A proline flanked by a glycine and a threonine marks the start of a helix in the target, a ComEA family DNA-binding protein from Bacillales. The binder is a nanobody, numbered sequentially rather than by an antibody scheme. All structures and binding changes here are computed predictions, not observations.

Target: MTQNDDNNKSGHSKSLNSSSTNKVNINTASETELLKIPGVGPTKVREIIDYRQKNNTFHSIEDLKNIKGIGDKTFERIKEYVTT

Starting binder: QVQLQESGGGLVQAGGSLRLSCAASGRTSSIYDMGWFRKAPGKEREFVAAIDLGGGYTYYADSVKGRFAFSRDNAKNTVYLQMNSLKPEDTAVYYCVAYAYDDDDEDGSDTPTYWGQGTQVTVSS

Backbone model:
């Protein structure tokens, strides 16, 4: 059985994450997976990993704005590429 | 602002080698990380390699580890991607990327990303 049933189960039309299969999980992704995020280079990857360890993970993608260098502009550009 | 120009792409036989270059100009002192991505037809853009310019650490996608080597010129304005043992699946447009501080955002709360226009690499069997 495929995962297509997940798309049809809830009755949440248009509420699904249309790119969820392509999004990078900021709590579980490896360094090289985090590097896939446009706008996130090695320096930001180390800060994301440090944040996970010090803050008991990200509780939402908006917590990325707690990372130095990820302000409103950067977050708006990367939010479609990330998930928790 | 930063401008990036890639070069060194071309057509090569499987098993061959190419060396890509990426020359940065403009406010190059603001660049703190650089990298390479690639885009093949019908596929999502894929991370290839990156370098932390301050510490000199390099990072590679699993698909290219052991075959590709990231390096930089002493001048810091040019980085290279040495691509060895090329395979048909390496065929893509390769983009250089620079991660930089914005001097208009003095507290460093936002950091822009700059992309080159890309250079085509085609690997034939």
């Amino acid at each position: 059985m495929t995962q297509n049933d997940d798309n049809n189960k809830s009755g949440h039309s248009k509420s699904l994450n249309s790119s969820s299969t392509n999004k990078v999980n900021i709590n579980t992704a490896s360094e090289t997976e985090l590097l896939k995020i446009p706008g996130v280079g090695p320096t930001k990857v180390r800060e994301i990993i440090d944040y996970r360890q010090k803050n008991n993970t990200f509780h939402s993608i908006e917590d990325l704005k707690n990372i130095k260098g990820i302000g409103d502009k950067t977050f708006e550009r990367i939010k479609e590429y990330v998930t928790t | 602002q930063v401008q990036l120009q890639e070069s060194g792409g071309g057509l090569v036989q499987a098993g061959g080698s190419l060396r890509l270059s990426c020359a940065a100009s403009g406010r190059t002192s603001s660049i703190y990380d650089m990298g390479w991505f690639r885009k093949a037809p019908g596929k999502e853009r894929e991370f290839v390699a990156a370098i932390d310019l301050g510490g000199g650490y390099t990072y590679y996608a699993d698909s290219v580890k052991g075959r590709f080597a990231f390096s930089r010129d002493n001048a810091k304005n040019t980085v290279y991607l040495q691509m060895n043992s090329l395979k048909p699946e390496d065929t893509a447009v390769y983009y250089c990327v620079a991660y930089a501080y914005d001097d208009d955002d003095e507290d460093g709360s936002d950091t822009p990303t700059y992309w080159g226009q890309g250079t085509q690499v085609t690997v034939s069997s």

The binder's CDR1 and CDR2 lie around that proline, P42, while CDR3 reaches the target's G39–G41 and G69–G71 loops. Each variant is compared with the parent sequence, the best design so far. Changes always refer to the binder.

## Variant 1: Y99S, T111V

In CDR3, Y99 covers target G39–G41, and T111 hydrogen-bonds to target G69. With these changes, predicted affinity decreases. The binder adopts another pose, with V111 at target G39 and S99 making little contact. Losing both a broad ring and a hydroxyl may unseat the loop.

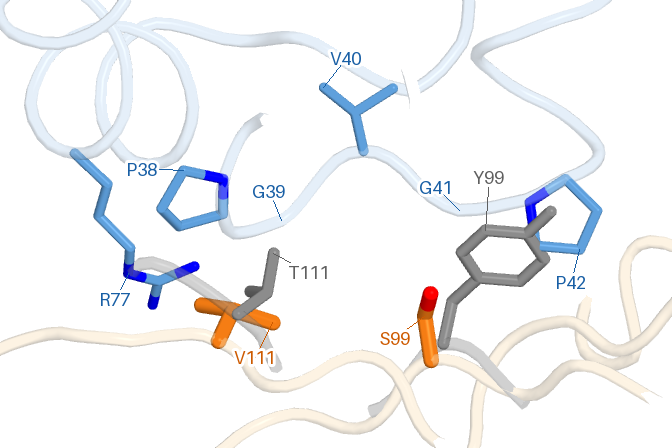
Y99S and T111V near target G39–P42, with binders superimposed, old side chains gray, new ones orange and target residues blue. Only one of the repeated predictions is pictured each time, with dashes for its possible hydrogen bonds; only those that persist from model to model count as bonds in the text.

## Variant 2: G54S, Y57R, S109D

G54 and Y57 in CDR2 have no steady contact, while S109 in CDR3 bonds backbone to backbone with target I70 and G71. When these changes are applied, modelled binding strengthens, and this becomes the parent sequence. R57 forms a salt bridge with target E31, a plausible source of the gain. D109 keeps the G71 bond, and S54 stays unengaged.

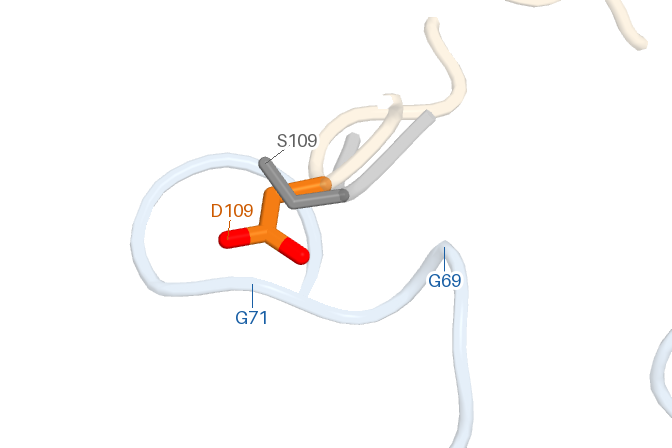
S109D beside target G69 and G71.

## Variant 3: D33L, D102E, T113V

D33 in CDR1 hydrogen-bonds to the backbone and side chain of target T43. In CDR3, D102 and T113 only graze target K73 and G39. Here the prediction is that binding is sharply down. No reliable pose emerges, possibly because leucine cannot accept those bonds.

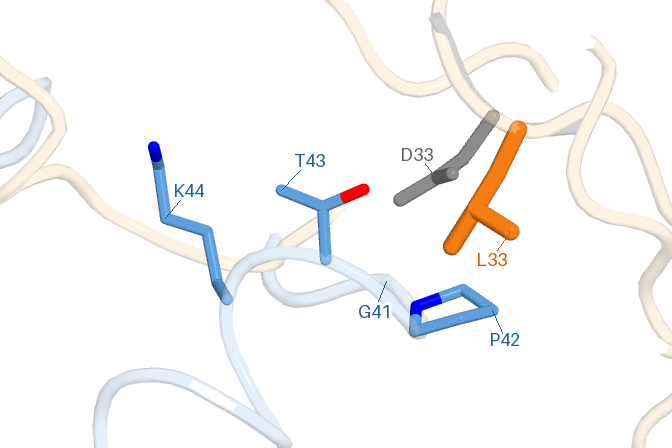
D33L overlaid near target G41–K44.

## Variant 4: G108N, T111S

G108 brushes target G69, while T111 bonds to it and also contacts target K44, T74 and R77. With this pair, predicted affinity stays about level, and the parent sequence stands. N108 finds no partner. S111 keeps the backbone bond to G69, suggesting that threonine's methyl group is dispensable.

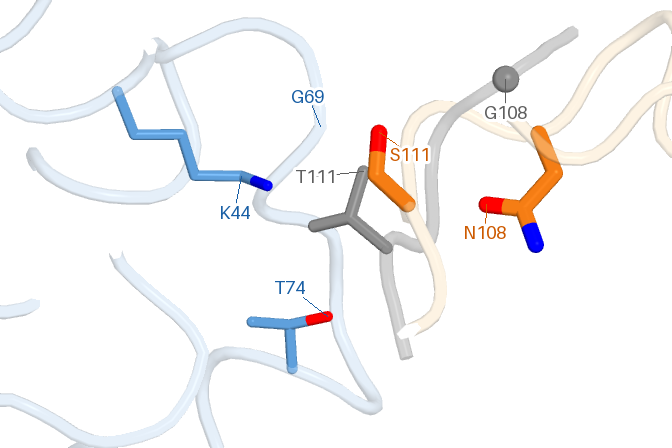
G108N and T111S near target K44, G69 and T74.

## Variant 5: Y59N, G108P, D110A

Y59 in CDR2 rests on target L35 and P42, and G108 skims G69. D110 in CDR3 bonds to target T74 and pairs with R77. Once these are changed, binding is expected to weaken. N59 bonds to target E31 but leaves P42, and R57 loses its bridge. P108 makes no steady contact and A110 very little, so the losses are probably spread across both loops.

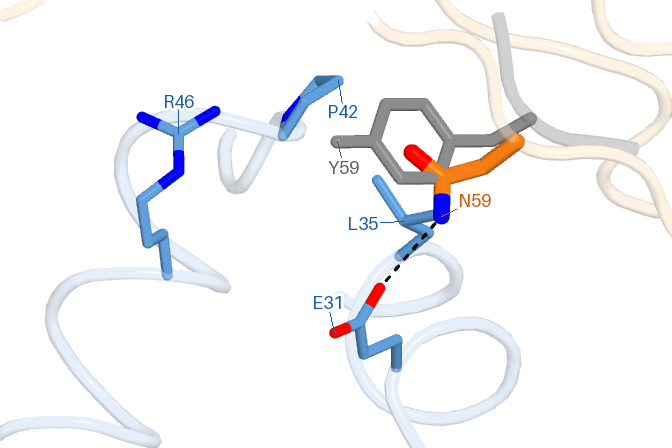
Y59N among target E31, L35, P42 and R46.

## Variant 6: D102E, T111S

D102 grazes target K73, and T111 holds G69. The computed call is that binding is roughly flat, leaving the parent sequence in place. E102 remains peripheral and S111 keeps the backbone bond, so both changes seem too conservative to matter here.

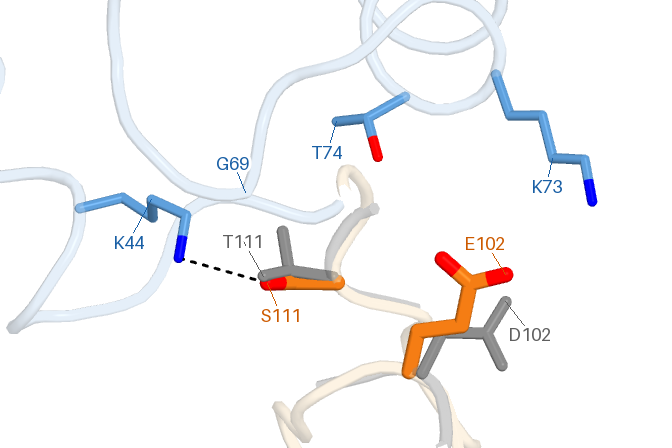
D102E and T111S near target G69 and K73.

## Variant 7: I51V, D52W, Y99V

In CDR2, I51 brushes target P42 and D52 forms a salt bridge with target R46. Y99 covers the G39–G41 loop. With all three changed, predicted affinity falls steeply. V51 alters little, but W52 lies against R46 without countering its charge, and V99 hardly reaches the target. Either loss could be costly.

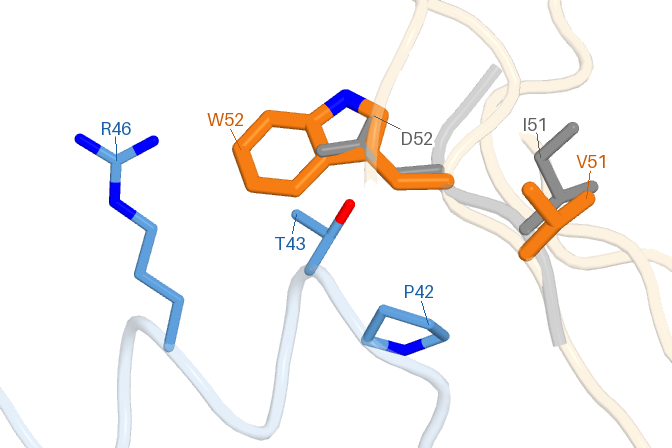
I51V and D52W near target P42, T43 and R46.

## Variant 8: Y99H, D110N

Y99 lies across target G39–G41, and D110 engages target K73, T74 and R77. When these changes are applied, modelled binding weakens greatly. In a different pose, H99 still covers the loop but N110 has no steady partner. The lost charge may be responsible, though the smaller ring could contribute.

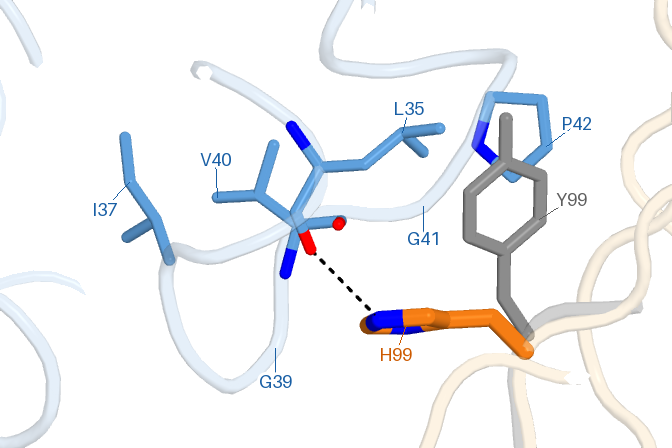
Y99H near target G39–P42, with binders superimposed.

## Variant 9: S29D, G108N, P112S

S29 in CDR1 has no steady contact, while G108 and P112 in CDR3 skim target G69 and R77. The prediction is that binding is up, and this becomes the parent sequence. S112 hydrogen-bonds to target K73, binder D102 now pairs with that lysine, and binder Y101 bonds to target K44. D29 and N108 add little directly. Removing proline may let CDR3 settle more closely.

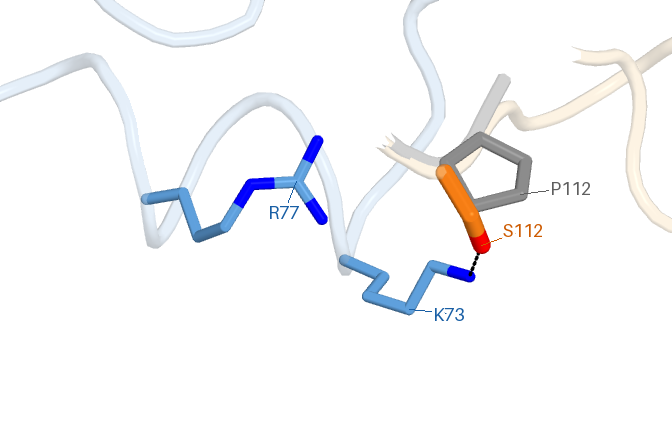
P112S beside target K73 and R77.

## Variant 10: D33L, A50V, D110R

D33 bonds to target T43, and A50 in CDR2 touches P42. D110 now bonds to the target backbone from G71 to T74. With these changes, expected affinity drops greatly, and the model finds no dependable pose. Both aspartates sit at helix starts, where exposed backbone NH groups favor acceptors, a role neither leucine nor arginine can fill.

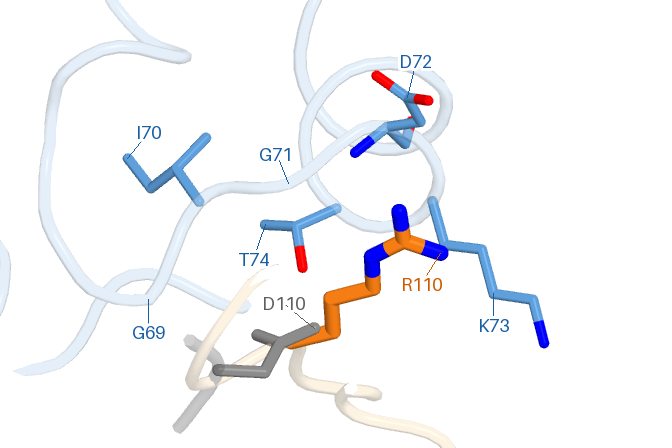
D110R near target G69–T74.

## Variant 11: Y32T, D110E, T113R

Y32 in CDR1 leans on target T43 and K44, D110 caps the target helix near G71, and T113 grazes G39. Once they are changed, predicted binding weakens markedly. The pose shifts, although E110 keeps the cap and R113 pairs with target D5. T32 loses most of its contact, which may contribute, but the contacts explain the drop only partly.

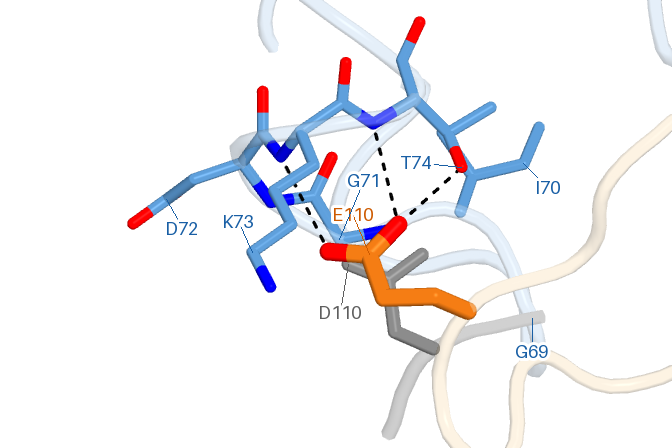
D110E near target G69–T74.

## Variant 12: Y32F, D102E, D110A

Y32 contacts target T43 and K44, D102 pairs with K73, and D110 holds G71–T74. The computed call is that binding is far down. F32 preserves the ring contacts, whereas E102 and A110 disengage and neighboring CDR3 bonds vanish. This points to the two lost aspartates.

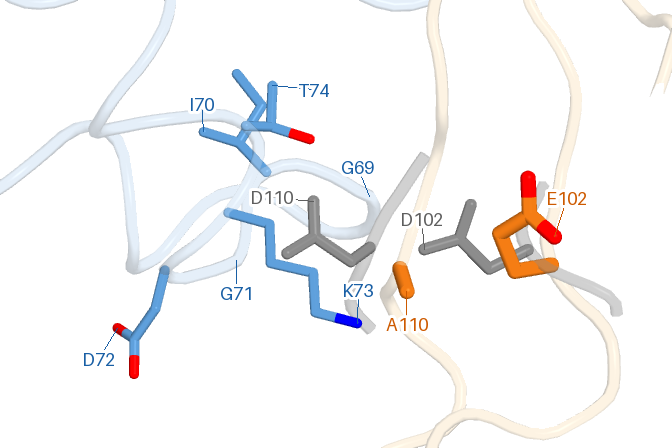
D102E and D110A near target G69–T74.

## Variant 13: D110N, T111A, S112T

These adjacent CDR3 residues bond to target G71–T74, G69 and K73, respectively. With the three changes, predicted affinity decreases. N110 keeps most of the cap but has no charge, A111 retains only backbone bonds, and T112 lets go. The polar network is thinner, which probably explains the loss.

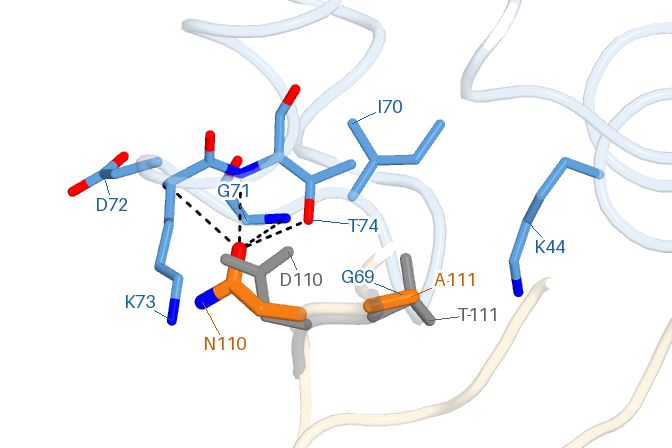
D110N and T111A near target K44 and G69–T74.

## Variant 14: D33I, Y99W, D107T

D33 bonds to target T43, Y99 covers G39–G41, and D107 in CDR3 brushes K68. When these changes are applied, binding is expected to weaken severely. No pose is trustworthy. Isoleucine cannot cap a helix and tryptophan may crowd the loop, but these remain guesses.

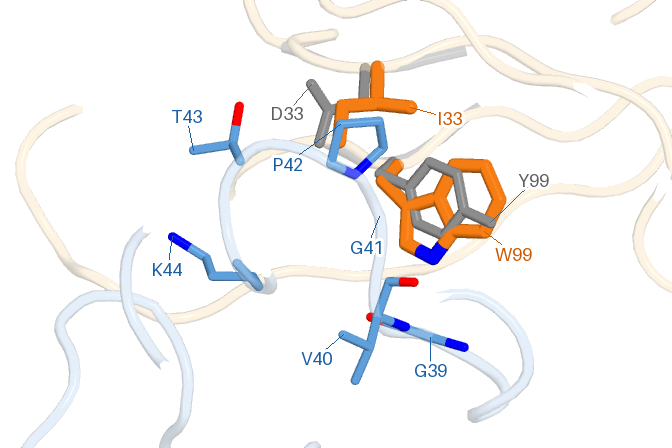
D33I and Y99W overlaid near target G39–K44.

## Variant 15: D110A, S112D

D110 caps target G71–T74, and S112 bonds to K73. Here, predicted binding is down. A110 loses all steady contact, and D112 only grazes K73. A nearby acid apparently cannot replace one placed at the helix start.

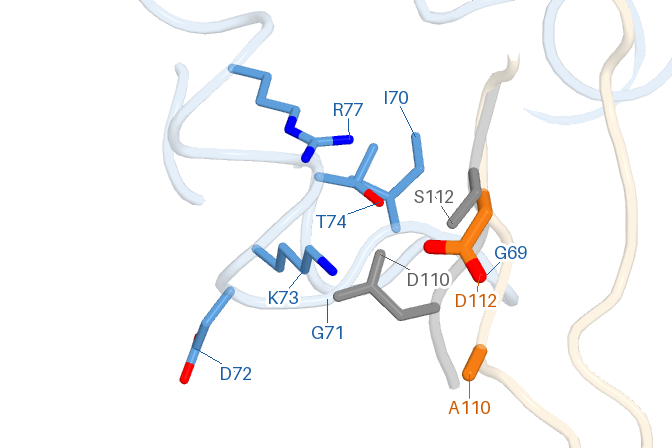
D110A and S112D near target G69–T74 and R77.

## Variant 16: D33E, R57I, D110S

D33 bonds to target T43, R57 pairs with E31, and D110 holds G71–T74. With these changes, modelled affinity falls greatly. E33 keeps its bonds in a shifted pose, but I57 and S110 disengage. Giving up two charged anchors together is the likely cost.

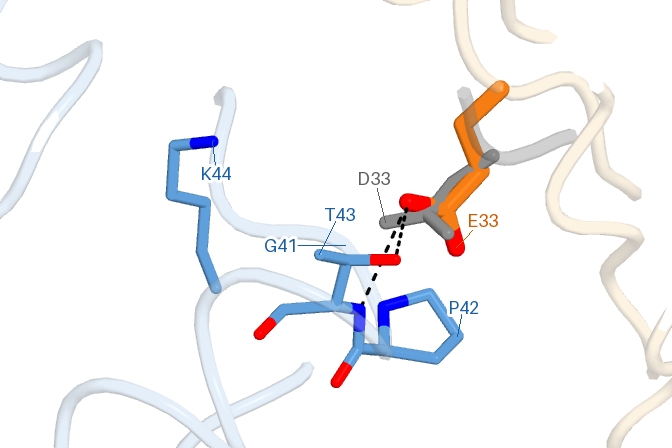
D33E near target G41–K44.

## Variant 17: Y32S, D110G, T111G

Y32 rests on target T43 and K44, while D110 and T111 grip G69 and G71–T74. Once they are changed, predicted binding weakens. The pose shifts, all three make only glancing contact, and the bonds to target K73 disappear. Consecutive glycines may also leave CDR3 too flexible.

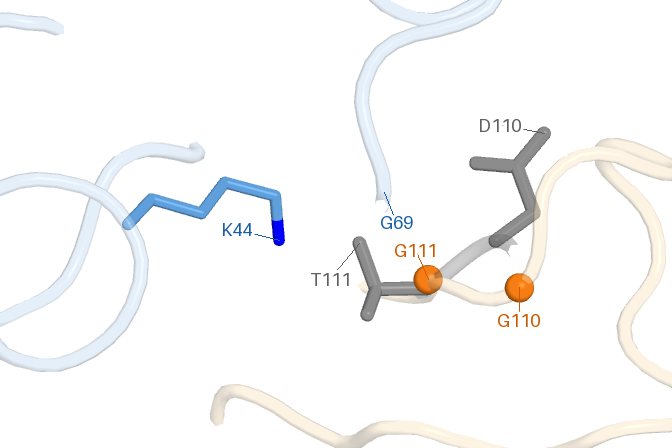
D110G and T111G near target K44 and G69, with binders superimposed.

## Variant 18: D33Q, A50F

D33 bonds to target T43, and both it and A50 touch P42. The computed call is that binding is sharply down. Q33 keeps the side-chain bond to T43 but loses the backbone bond, and F50 still touches P42. A lost cap, crowding by the ring, or both may be responsible.

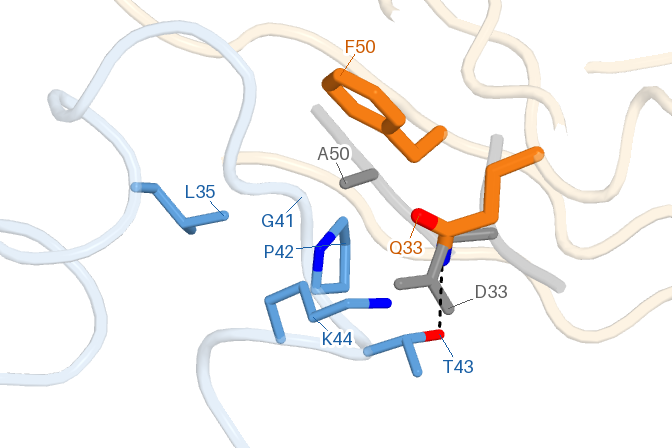
D33Q and A50F near target L35 and G41–K44.

## Variant 19: T111S, S112T

T111 bonds to target G69, K73 and T74, and S112 to K73. With this swap, predicted affinity increases, and it becomes the parent sequence. Most bonds persist, while binder Y101 settles against target K44 and G69, and framework F47 regains target K36. Earlier variants containing either change brought no gain, so the benefit probably depends on context.

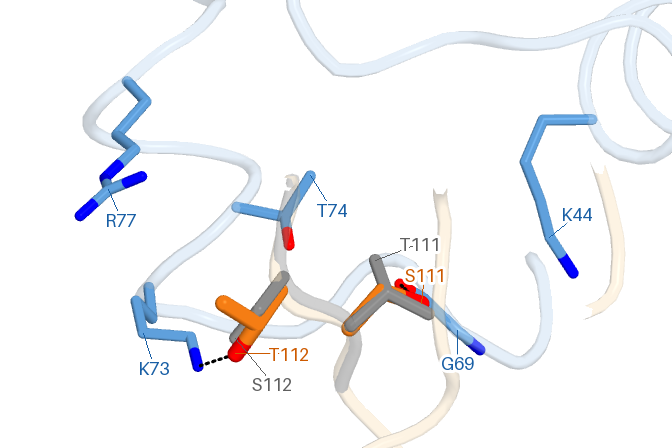
T111S and S112T near target K44, G69, K73 and T74.

## What the predictions favor

Variant 19 is the best overall, with a confidently modelled interface and predicted binding far above the start. It carries S29D, G54S, Y57R, G108N, S109D, T111S and P112T.

Final binder: QVQLQESGGGLVQAGGSLRLSCAASGRTDSIYDMGWFRKAPGKEREFVAAIDLSGGRTYYADSVKGRFAFSRDNAKNTVYLQMNSLKPEDTAVYYCVAYAYDDDDEDNDDSTTYWGQGTQVTVSS

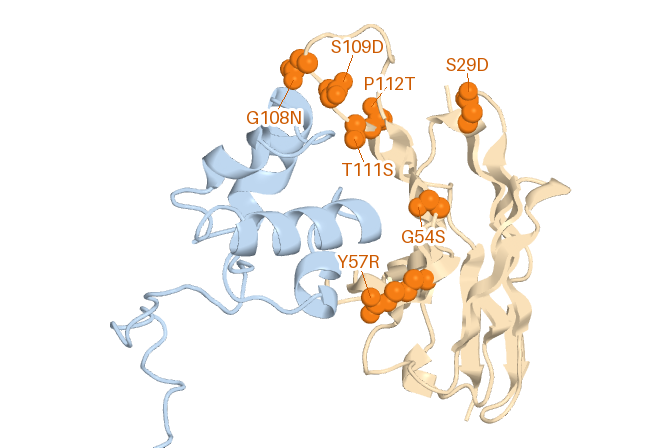
The final complex, with the target pale blue, the binder pale orange and changed side chains as orange spheres.

Because changes came in groups, individual roles are inferred. The predictions favor an aspartate at each of two target helix starts: binder D33 at T43 and binder D110 at G71–T74. Every variant replacing either is predicted to bind more weakly.

Around these, they favor complementary charges, with binder D52, R57, D102 and D109 facing target R46, E31, K73 and K68, respectively. Binder aromatics at 32, 47, 59, 99 and 101 cover the target's L35–K44 surface, and small hydroxyl side chains at 111 and 112 suit target G69 and K73. The predictions argue against removing the helix-capping acids, shrinking the rings at 32, 59 or 99, and adding bulk at 50 or 52.